Researcher: How does an antibody grip a largely helical surface where charged and amide side chains lie among small nonpolar patches? The target is the RNA-binding protein SAMN04488025_12223 from Bacillota, possibly one domain of it.

Target sequence: MSYEKVKEAKSLLIGTKQTKKAIEQGKVQEVVVAQDADQHVISPVISMCRNRGIAVTYVDSMKELGKACGIEVGAATAAILKE

Starting antibody Fv: VH: QVQLQQSGPRLVRPSQTLSLTCAISGDSVTSSSASWNWIRQSPSRGLEWLGYTLYKDEWFNDYAVSVKSRITVNPDTSRNQFTLQLNSVTPEDTALYYCARVDSSGKIDYWGQGTLVTVSS VL: QSALTQPASVSGSPGQSITISCTGTSSNIGGNNLVSWYQQHPDKAPKVLLYYVSKRASGVSSRFSGSKSGNTASLTISGLQAEDQADYHCSSLFAKPPFVFGGGTKLTVL

Backbone model:
């Protein structure tokens, strides 16, 4: 269910650096975060989202999040952009 | 073995600033596998997370909403320590203060010895 | 007014099993597995027992186990021993707010 939001997203950014930048620019509707990621990689993203009222959804696997994003590697975060 | 040693005053007057220091041994305040946290404990509120500092390519901080306007957590890389500064204290800030390490899996795996701080006029 | 609800006290006899509950919402317990449990003896700092719902920290006895169902996490202690008498705290990391604790449960071993 949570992975379906990523698969169905019209505009998506993958990776923590791009996600942080897009959050700062006010472009992000929601962020999906893999729970098995290094918590210190994802902590800044989660804090930025919380401070800005951006929804955070947790999924259980970096590997599966990467698949949902259509990439061959795992993903710690994926940003669903505002339309 | 990581050890966290706390220091700082135990009595603070209302409206003053509470300042505590946590010295780290067995790890680095710049470790990419750790964040450095302050937590307090009181009978009325139990355990309460206050905030952290964390280094991952750059420094990040986050703070509990209840204290966000009054709190700063700062690293000191030269002394391998981090500090809590809580401004404008009231008797409601009386508590047992802990520094704590949170590891990459998200557990609090090391705690300081605790400092009981009384805010009293 | 803890974000996570724990019973104030639980008691059991040596050798018995007990379970301590920790109930939150879909935004803290139900929504992720970043749930931890801490044991605290009088006048001591808390010590981590479990993290990620059910994983035991290094050196923690297999008598301690954890689970989660819906918005409730549970700590089970089997084969109660006198030294298990302590306070037990649950927590949820990166919840809303970003790090929350339960109110704590005092376990008495009779």

Modeller: Polar groups need partners to replace the water they lose, and nonpolar patches need a close fit. Every structure and binding effect here is computed, not measured. Numbering is sequential along each chain, and each design is built on the best so far, the reference.

Researcher: What does light p.Pro97Glu do? The proline has no stable target contact.

Modeller: Predicted affinity increases, making this the reference. Glu97 only grazes target Arg50, and light Phe94 loses packing on target Gln39 and Ser43. The contacts explain little; removing proline may relax the loop.

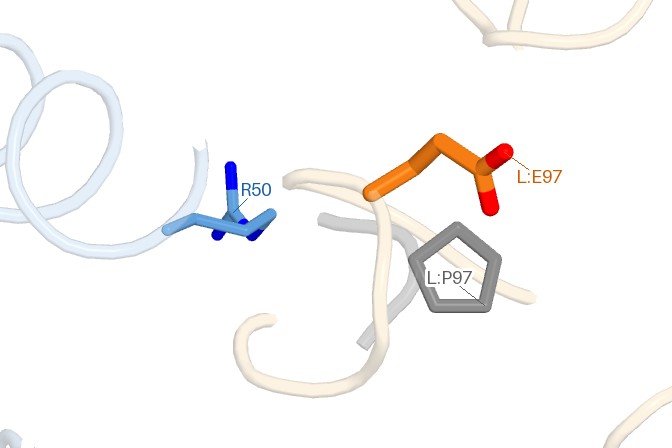
Light p.Pro97Glu near target Arg50, with the old binder overlaid on the new pose: old side chain gray, new orange, target residues blue. In every panel, a dashed line is a polar contact in that particular model; a bond that most other predictions lack is treated as absent in the text.

Researcher: What about heavy p.Tyr52Thr with light p.Glu97Tyr? The old residues brush target Ser43 and Arg50, respectively.

Modeller: Predicted affinity is about unchanged, and the reference stays. Thr52 has no lasting contact, Tyr97 still brushes Arg50, and heavy Phe60 picks up Ser43. Light position 97 appears not to need a charge.

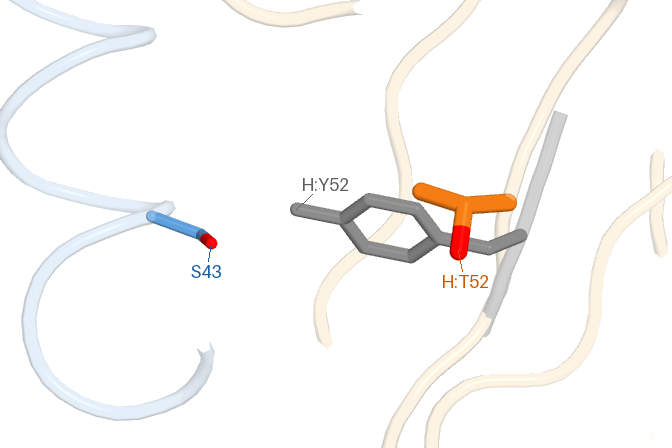
Heavy p.Tyr52Thr beside target Ser43.

Researcher: Light Pro98 also skims target Arg50. How does p.Pro98Glu fare?

Modeller: It is predicted to bind far more weakly and is dropped. No reliable pose emerges, so I can only suggest that this spot in CDR-L3 accommodates a long, charged side chain poorly, even near arginine.

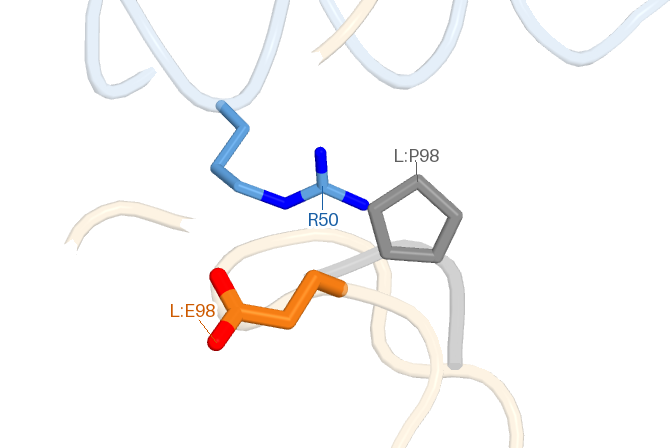
Light p.Pro98Glu overlaid on the earlier pose, with target Arg50.

Researcher: And light p.Tyr52Gln with light p.Phe94Gly? The tyrosine rests against target Gln35, and the phenylalanine grazes target Tyr58.

Modeller: Predicted binding is similar, so neither is kept. Gln52 has no steady partner, Gly94 just reaches target Arg50, and heavy Tyr52 gains a hydrogen bond to target Ser43. Either the rings contribute little here or the changes offset each other.

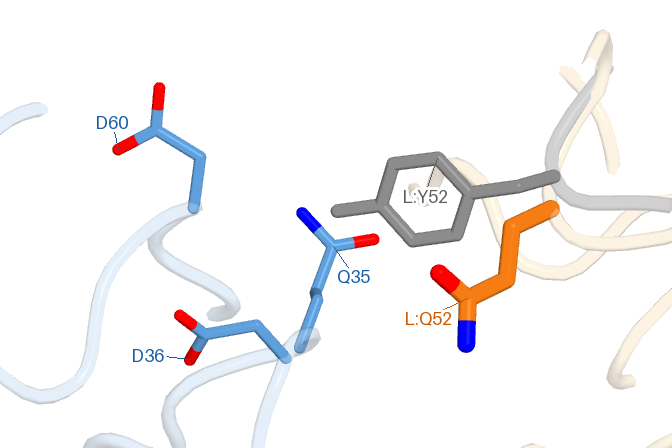
Light p.Tyr52Gln with target Gln35, Asp36 and Asp60.

Researcher: Heavy Leu54, in CDR-H2, lies against target His40. What follows from p.Leu54Asp?

Modeller: Predicted affinity decreases sharply, so leucine stays. There is no trustworthy pose, but aspartate plausibly replaces nonpolar packing with a charge that is costly to bury.

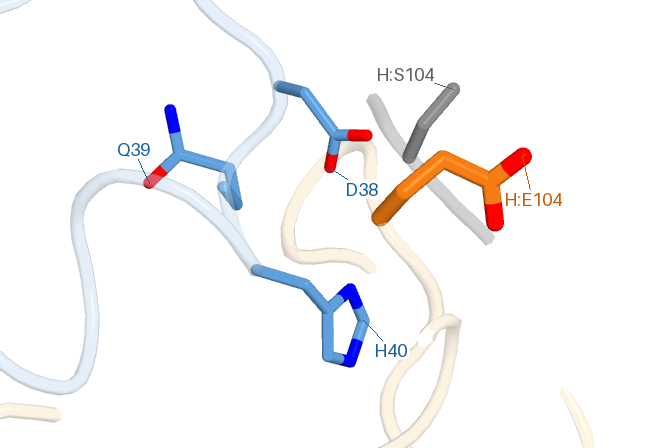
Heavy p.Ser104Glu with target Asp38, Gln39 and His40.

Researcher: Before moving on from CDR-H2, what about the design that precedes that one, heavy p.Phe60Val with heavy p.Ser104Glu? Phe60 covers target Pro44 and Ser47, and Ser104 forms a backbone-to-backbone hydrogen bond with target Gln39.

Modeller: Against the same reference, it is predicted to bind far worse, with no dependable pose. Valine may leave a gap, or glutamate may crowd CDR-H3, but their effects cannot be separated. Like p.Leu54Asp, the pair is dropped.

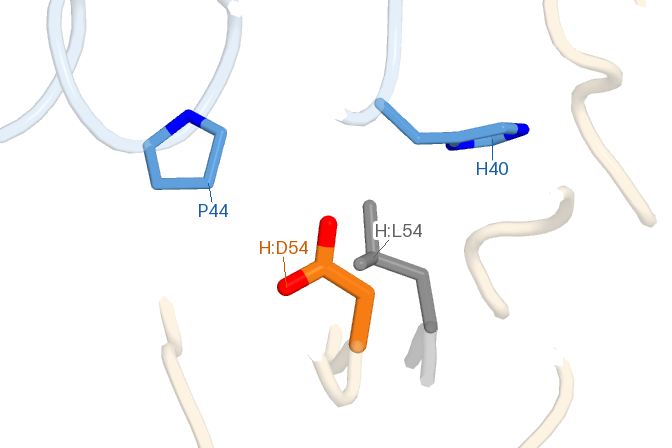
Heavy p.Leu54Asp with target His40 and Pro44.

Researcher: Light Phe94 has only that glancing contact with target Tyr58. What does p.Phe94Tyr do?

Modeller: The design is predicted to bind more tightly and becomes the reference. Tyr94 hydrogen-bonds to the backbone and side chain of target Gln39 and nestles against target Ile42, Ser43, Ile46 and Tyr58. The hydroxyl probably anchors the ring where it can pack.

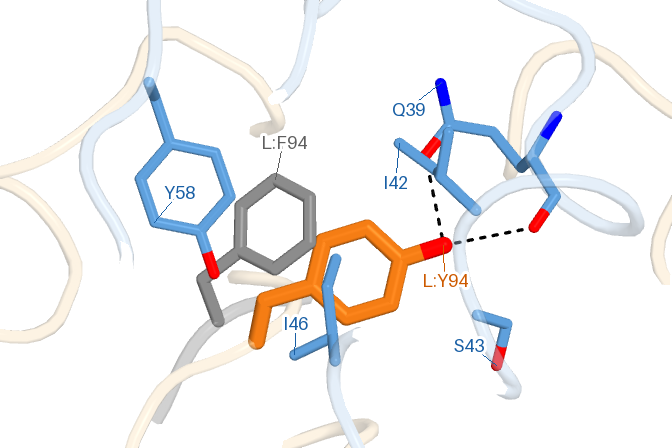
Light p.Phe94Tyr among target Gln39, Ile42, Ser43, Ile46 and Tyr58.

Researcher: What about light p.Tyr52Leu, where the ring meets target Gln35?

Modeller: Predicted affinity decreases, so tyrosine stays. Leucine hardly reaches Gln35, and heavy Phe60 loses target Ser47. This polar edge may prefer a side chain with a polar tip, as tyrosine and glutamine have.

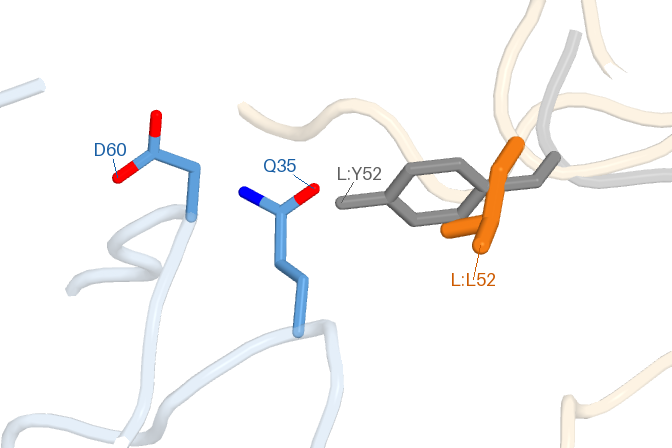
Light p.Tyr52Leu with target Gln35 and Asp60.

Researcher: Light Pro98 now sits against target Arg50. How does p.Pro98Asn compare?

Modeller: Predicted affinity holds roughly level, and the reference stands. Asn98 has no stable contact. Gains elsewhere, including backbone hydrogen bonds from heavy Asn61 to target Ser47 and light Gly31 to target Gln35, may balance losses such as the salt bridge between heavy Lys56 and target Asp38.

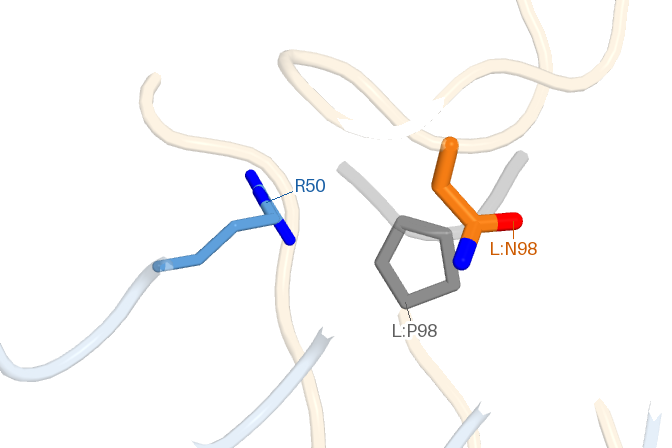
Light p.Pro98Asn beside target Arg50.

Researcher: And heavy p.Ala34Tyr, in CDR-H1? The alanine lightly touches target His40.

Modeller: It is predicted to bind worse and is set aside. Tyrosine still only brushes His40, and the salt bridge to target Asp38 disappears. The bulk seems to shift neighboring contacts without adding useful ones of its own.

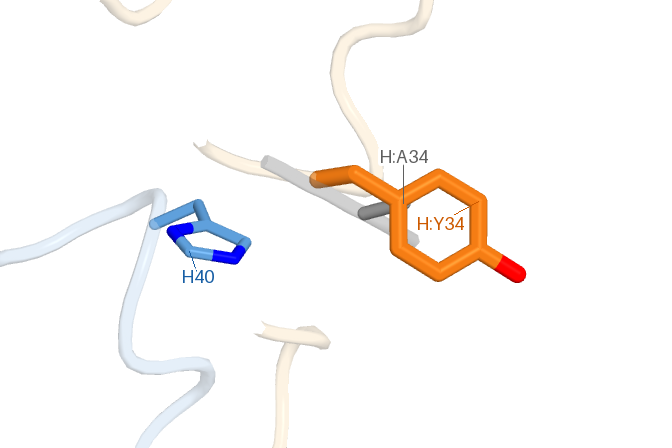
Heavy p.Ala34Tyr beside target His40.

Researcher: Heavy Ser33 also grazes target His40. What happens with p.Ser33Trp?

Modeller: Predicted affinity decreases, and serine stays. Tryptophan merely skims target Asp38 and His40. A backbone hydrogen bond to His40 moves from heavy Ser35 to heavy Ser32, and the Asp38 salt bridge is lost, suggesting that the large ring displaces the loop.

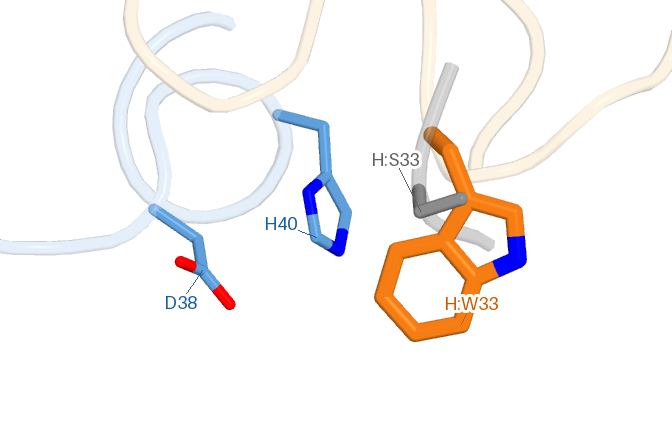
Heavy p.Ser33Trp with target Asp38 and His40.

Researcher: Light Lys96 hydrogen-bonds through its backbone to target Arg50. What does reversing its charge with p.Lys96Glu do?

Modeller: The design is predicted to bind more weakly and is not kept. Glu96 lies against target Arg50 and Val56 without that bond or a salt bridge. Heavy Glu58 also approaches target Glu24, so repulsion may add to the cost.

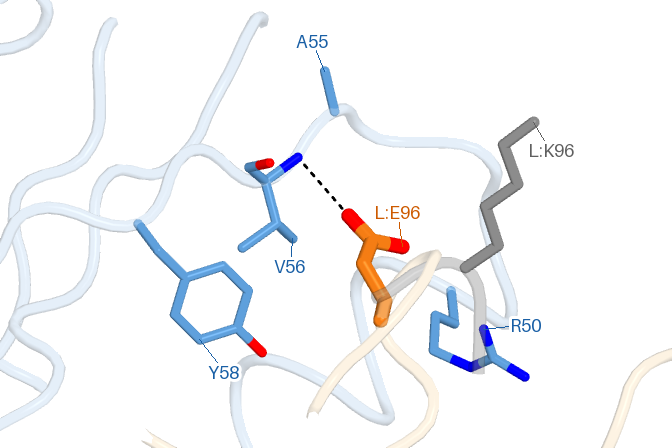
Light p.Lys96Glu with target Arg50, Ala55, Val56 and Tyr58, the old binder overlaid on the new pose.

Researcher: What about light p.Asn32Trp with light p.Tyr94Thr? Asn32 contacts target Gln35 and Tyr58, while Tyr94 has its bonds to target Gln39 and the surrounding packing.

Modeller: Predicted affinity decreases, leaving the reference in place. Trp32 retains only Tyr58, and Thr94 has no steady contact. Losing the tyrosine's network is a likely cause, though neither mutation is isolated.

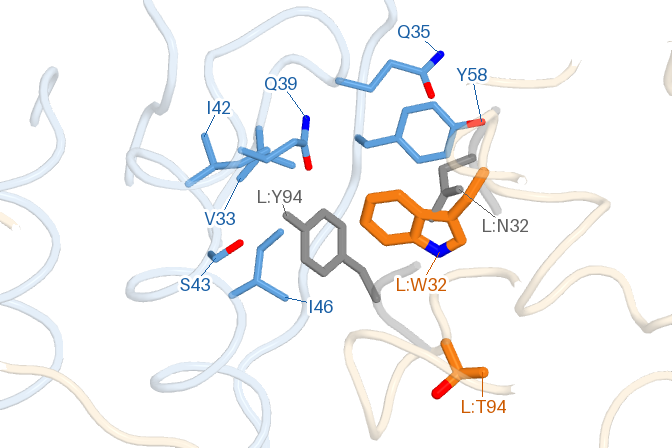
Light p.Tyr94Thr and p.Asn32Trp with target residues including Gln35, Gln39, Ile46 and Tyr58.

Researcher: How does heavy p.Phe60Tyr fare? The phenylalanine covers target Pro44 and Ser47.

Modeller: It is predicted to bind worse, so phenylalanine stays. Tyr60 keeps Pro44 and hydrogen-bonds to target Lys20, but heavy Asp62 loses its bond to Ser47, and the salt bridge to target Asp38 breaks. Accommodating the hydroxyl may cost more than it returns.

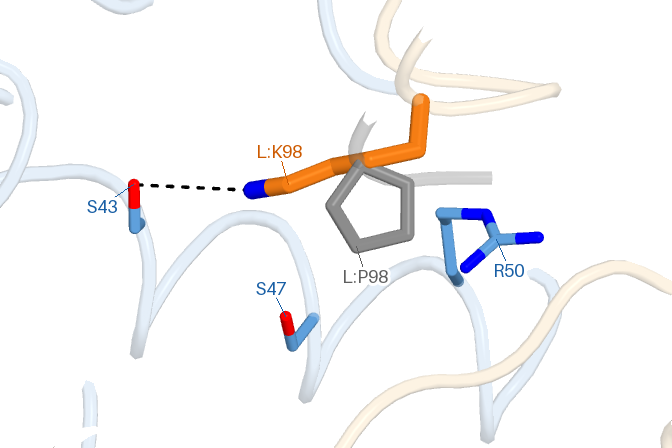
Light p.Pro98Lys with target Ser43, Ser47 and Arg50.

Researcher: And the design just before it, heavy p.Ala34Asp with light p.Pro98Lys? Ala34 grazes target His40, and Pro98 rests on target Arg50.

Modeller: Predicted affinity decreases greatly, with no reliable pose. Lysine may repel Arg50, or aspartate may be hard to bury; the pairing leaves this open. As with p.Phe60Tyr, the reference stands.

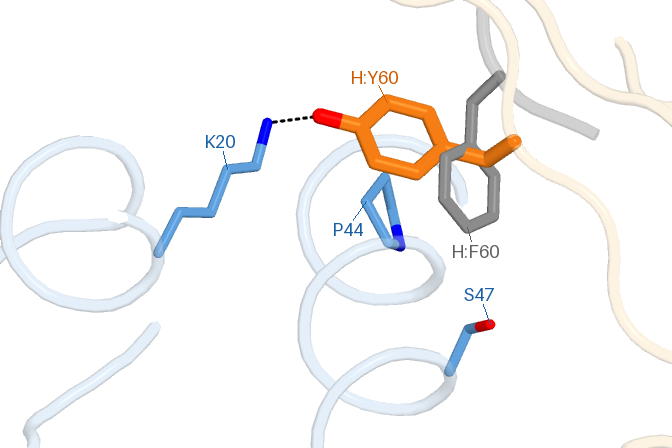
Heavy p.Phe60Tyr with target Lys20, Pro44 and Ser47.

Researcher: What about heavy p.Lys56Asn with light p.Asn32Ile? Lys56 forms the salt bridge to target Asp38, and Asn32 contacts target Gln35 and Tyr58.

Modeller: This design is predicted to bind far more tightly and becomes the reference. Asn56 settles against target His40, and Ile32 against Tyr58. The backbone of heavy Tyr55 bonds to His40 as those of heavy Ser35 and Val102 let go. Heavy Leu54 gains target Pro44, and heavy Tyr52 bonds to the backbone of target Ser43. CDR-H2 may seat more closely, and isoleucine may suit the aromatic ring, but neither mutation can take sole credit.

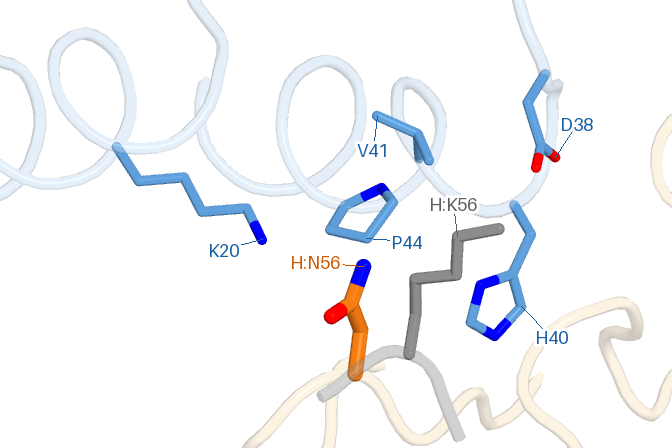
Heavy p.Lys56Asn with target Lys20, Asp38, His40, Val41 and Pro44.

Researcher: Light Glu97 still brushes target Arg50. What does p.Glu97Gln change?

Modeller: Predicted affinity is essentially the same, so glutamate stays. Glutamine brushes Arg50 too, although light Ala95 loses packing on target Val56 and Tyr58. Charge again seems unimportant here.

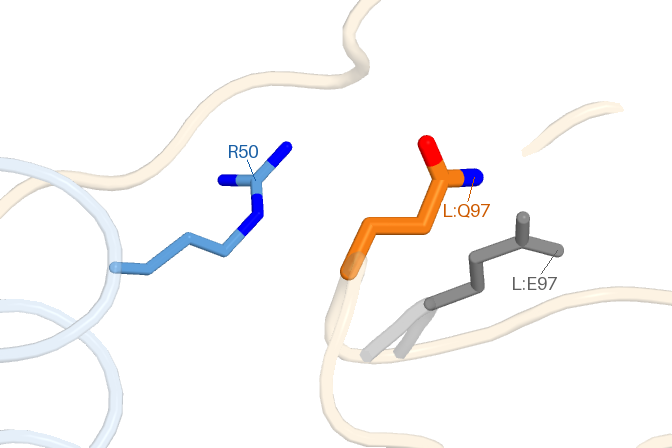
Light p.Glu97Gln beside target Arg50.

Researcher: Which design is best overall?

Modeller: The one carrying heavy p.Lys56Asn with light p.Asn32Ile, p.Phe94Tyr and p.Pro97Glu. It is predicted to bind far better than the start, with a confidently modelled interface.

Its sequence: VH: QVQLQQSGPRLVRPSQTLSLTCAISGDSVTSSSASWNWIRQSPSRGLEWLGYTLYNDEWFNDYAVSVKSRITVNPDTSRNQFTLQLNSVTPEDTALYYCARVDSSGKIDYWGQGTLVTVSS VL: QSALTQPASVSGSPGQSITISCTGTSSNIGGINLVSWYQQHPDKAPKVLLYYVSKRASGVSSRFSGSKSGNTASLTISGLQAEDQADYHCSSLYAKEPFVFGGGTKLTVL

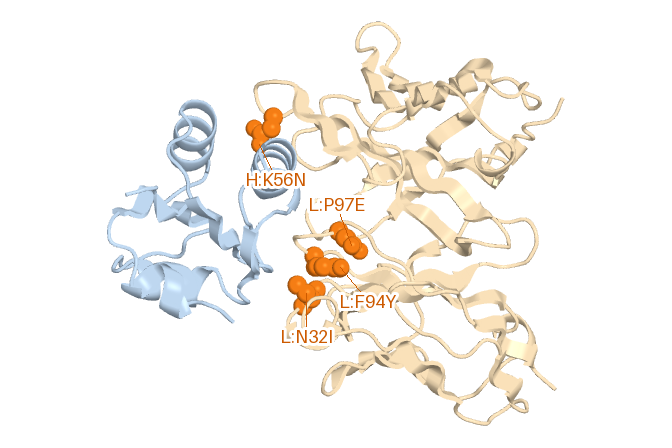
The final complex, target pale blue and binder pale orange, with side chains that differ from the start as orange spheres.

Researcher: What does this target want from a binder?

Modeller: On the heavy chain, the predictions favor backbone hydrogen bonds to target His40 and Gln39, neutral Asn56 beside His40, and nonpolar Leu54 and Phe60 over target Pro44. Framework Asp62 supplies a negative partner for target Arg50.

On the light chain, they favor nonpolar Ile32, Leu34 and Ala95 around target Tyr58, Lys96 with its backbone bond to Arg50, and tyrosines at 52 and 94, although Tyr94's earlier contacts are not evident in the final model. Position 97 accepts several replacements for proline.

They disfavor bulky rings at heavy 33 and 34, aspartate at heavy 54, an added hydroxyl at heavy 60, and glutamate at light 96 or 98, despite the nearby arginine.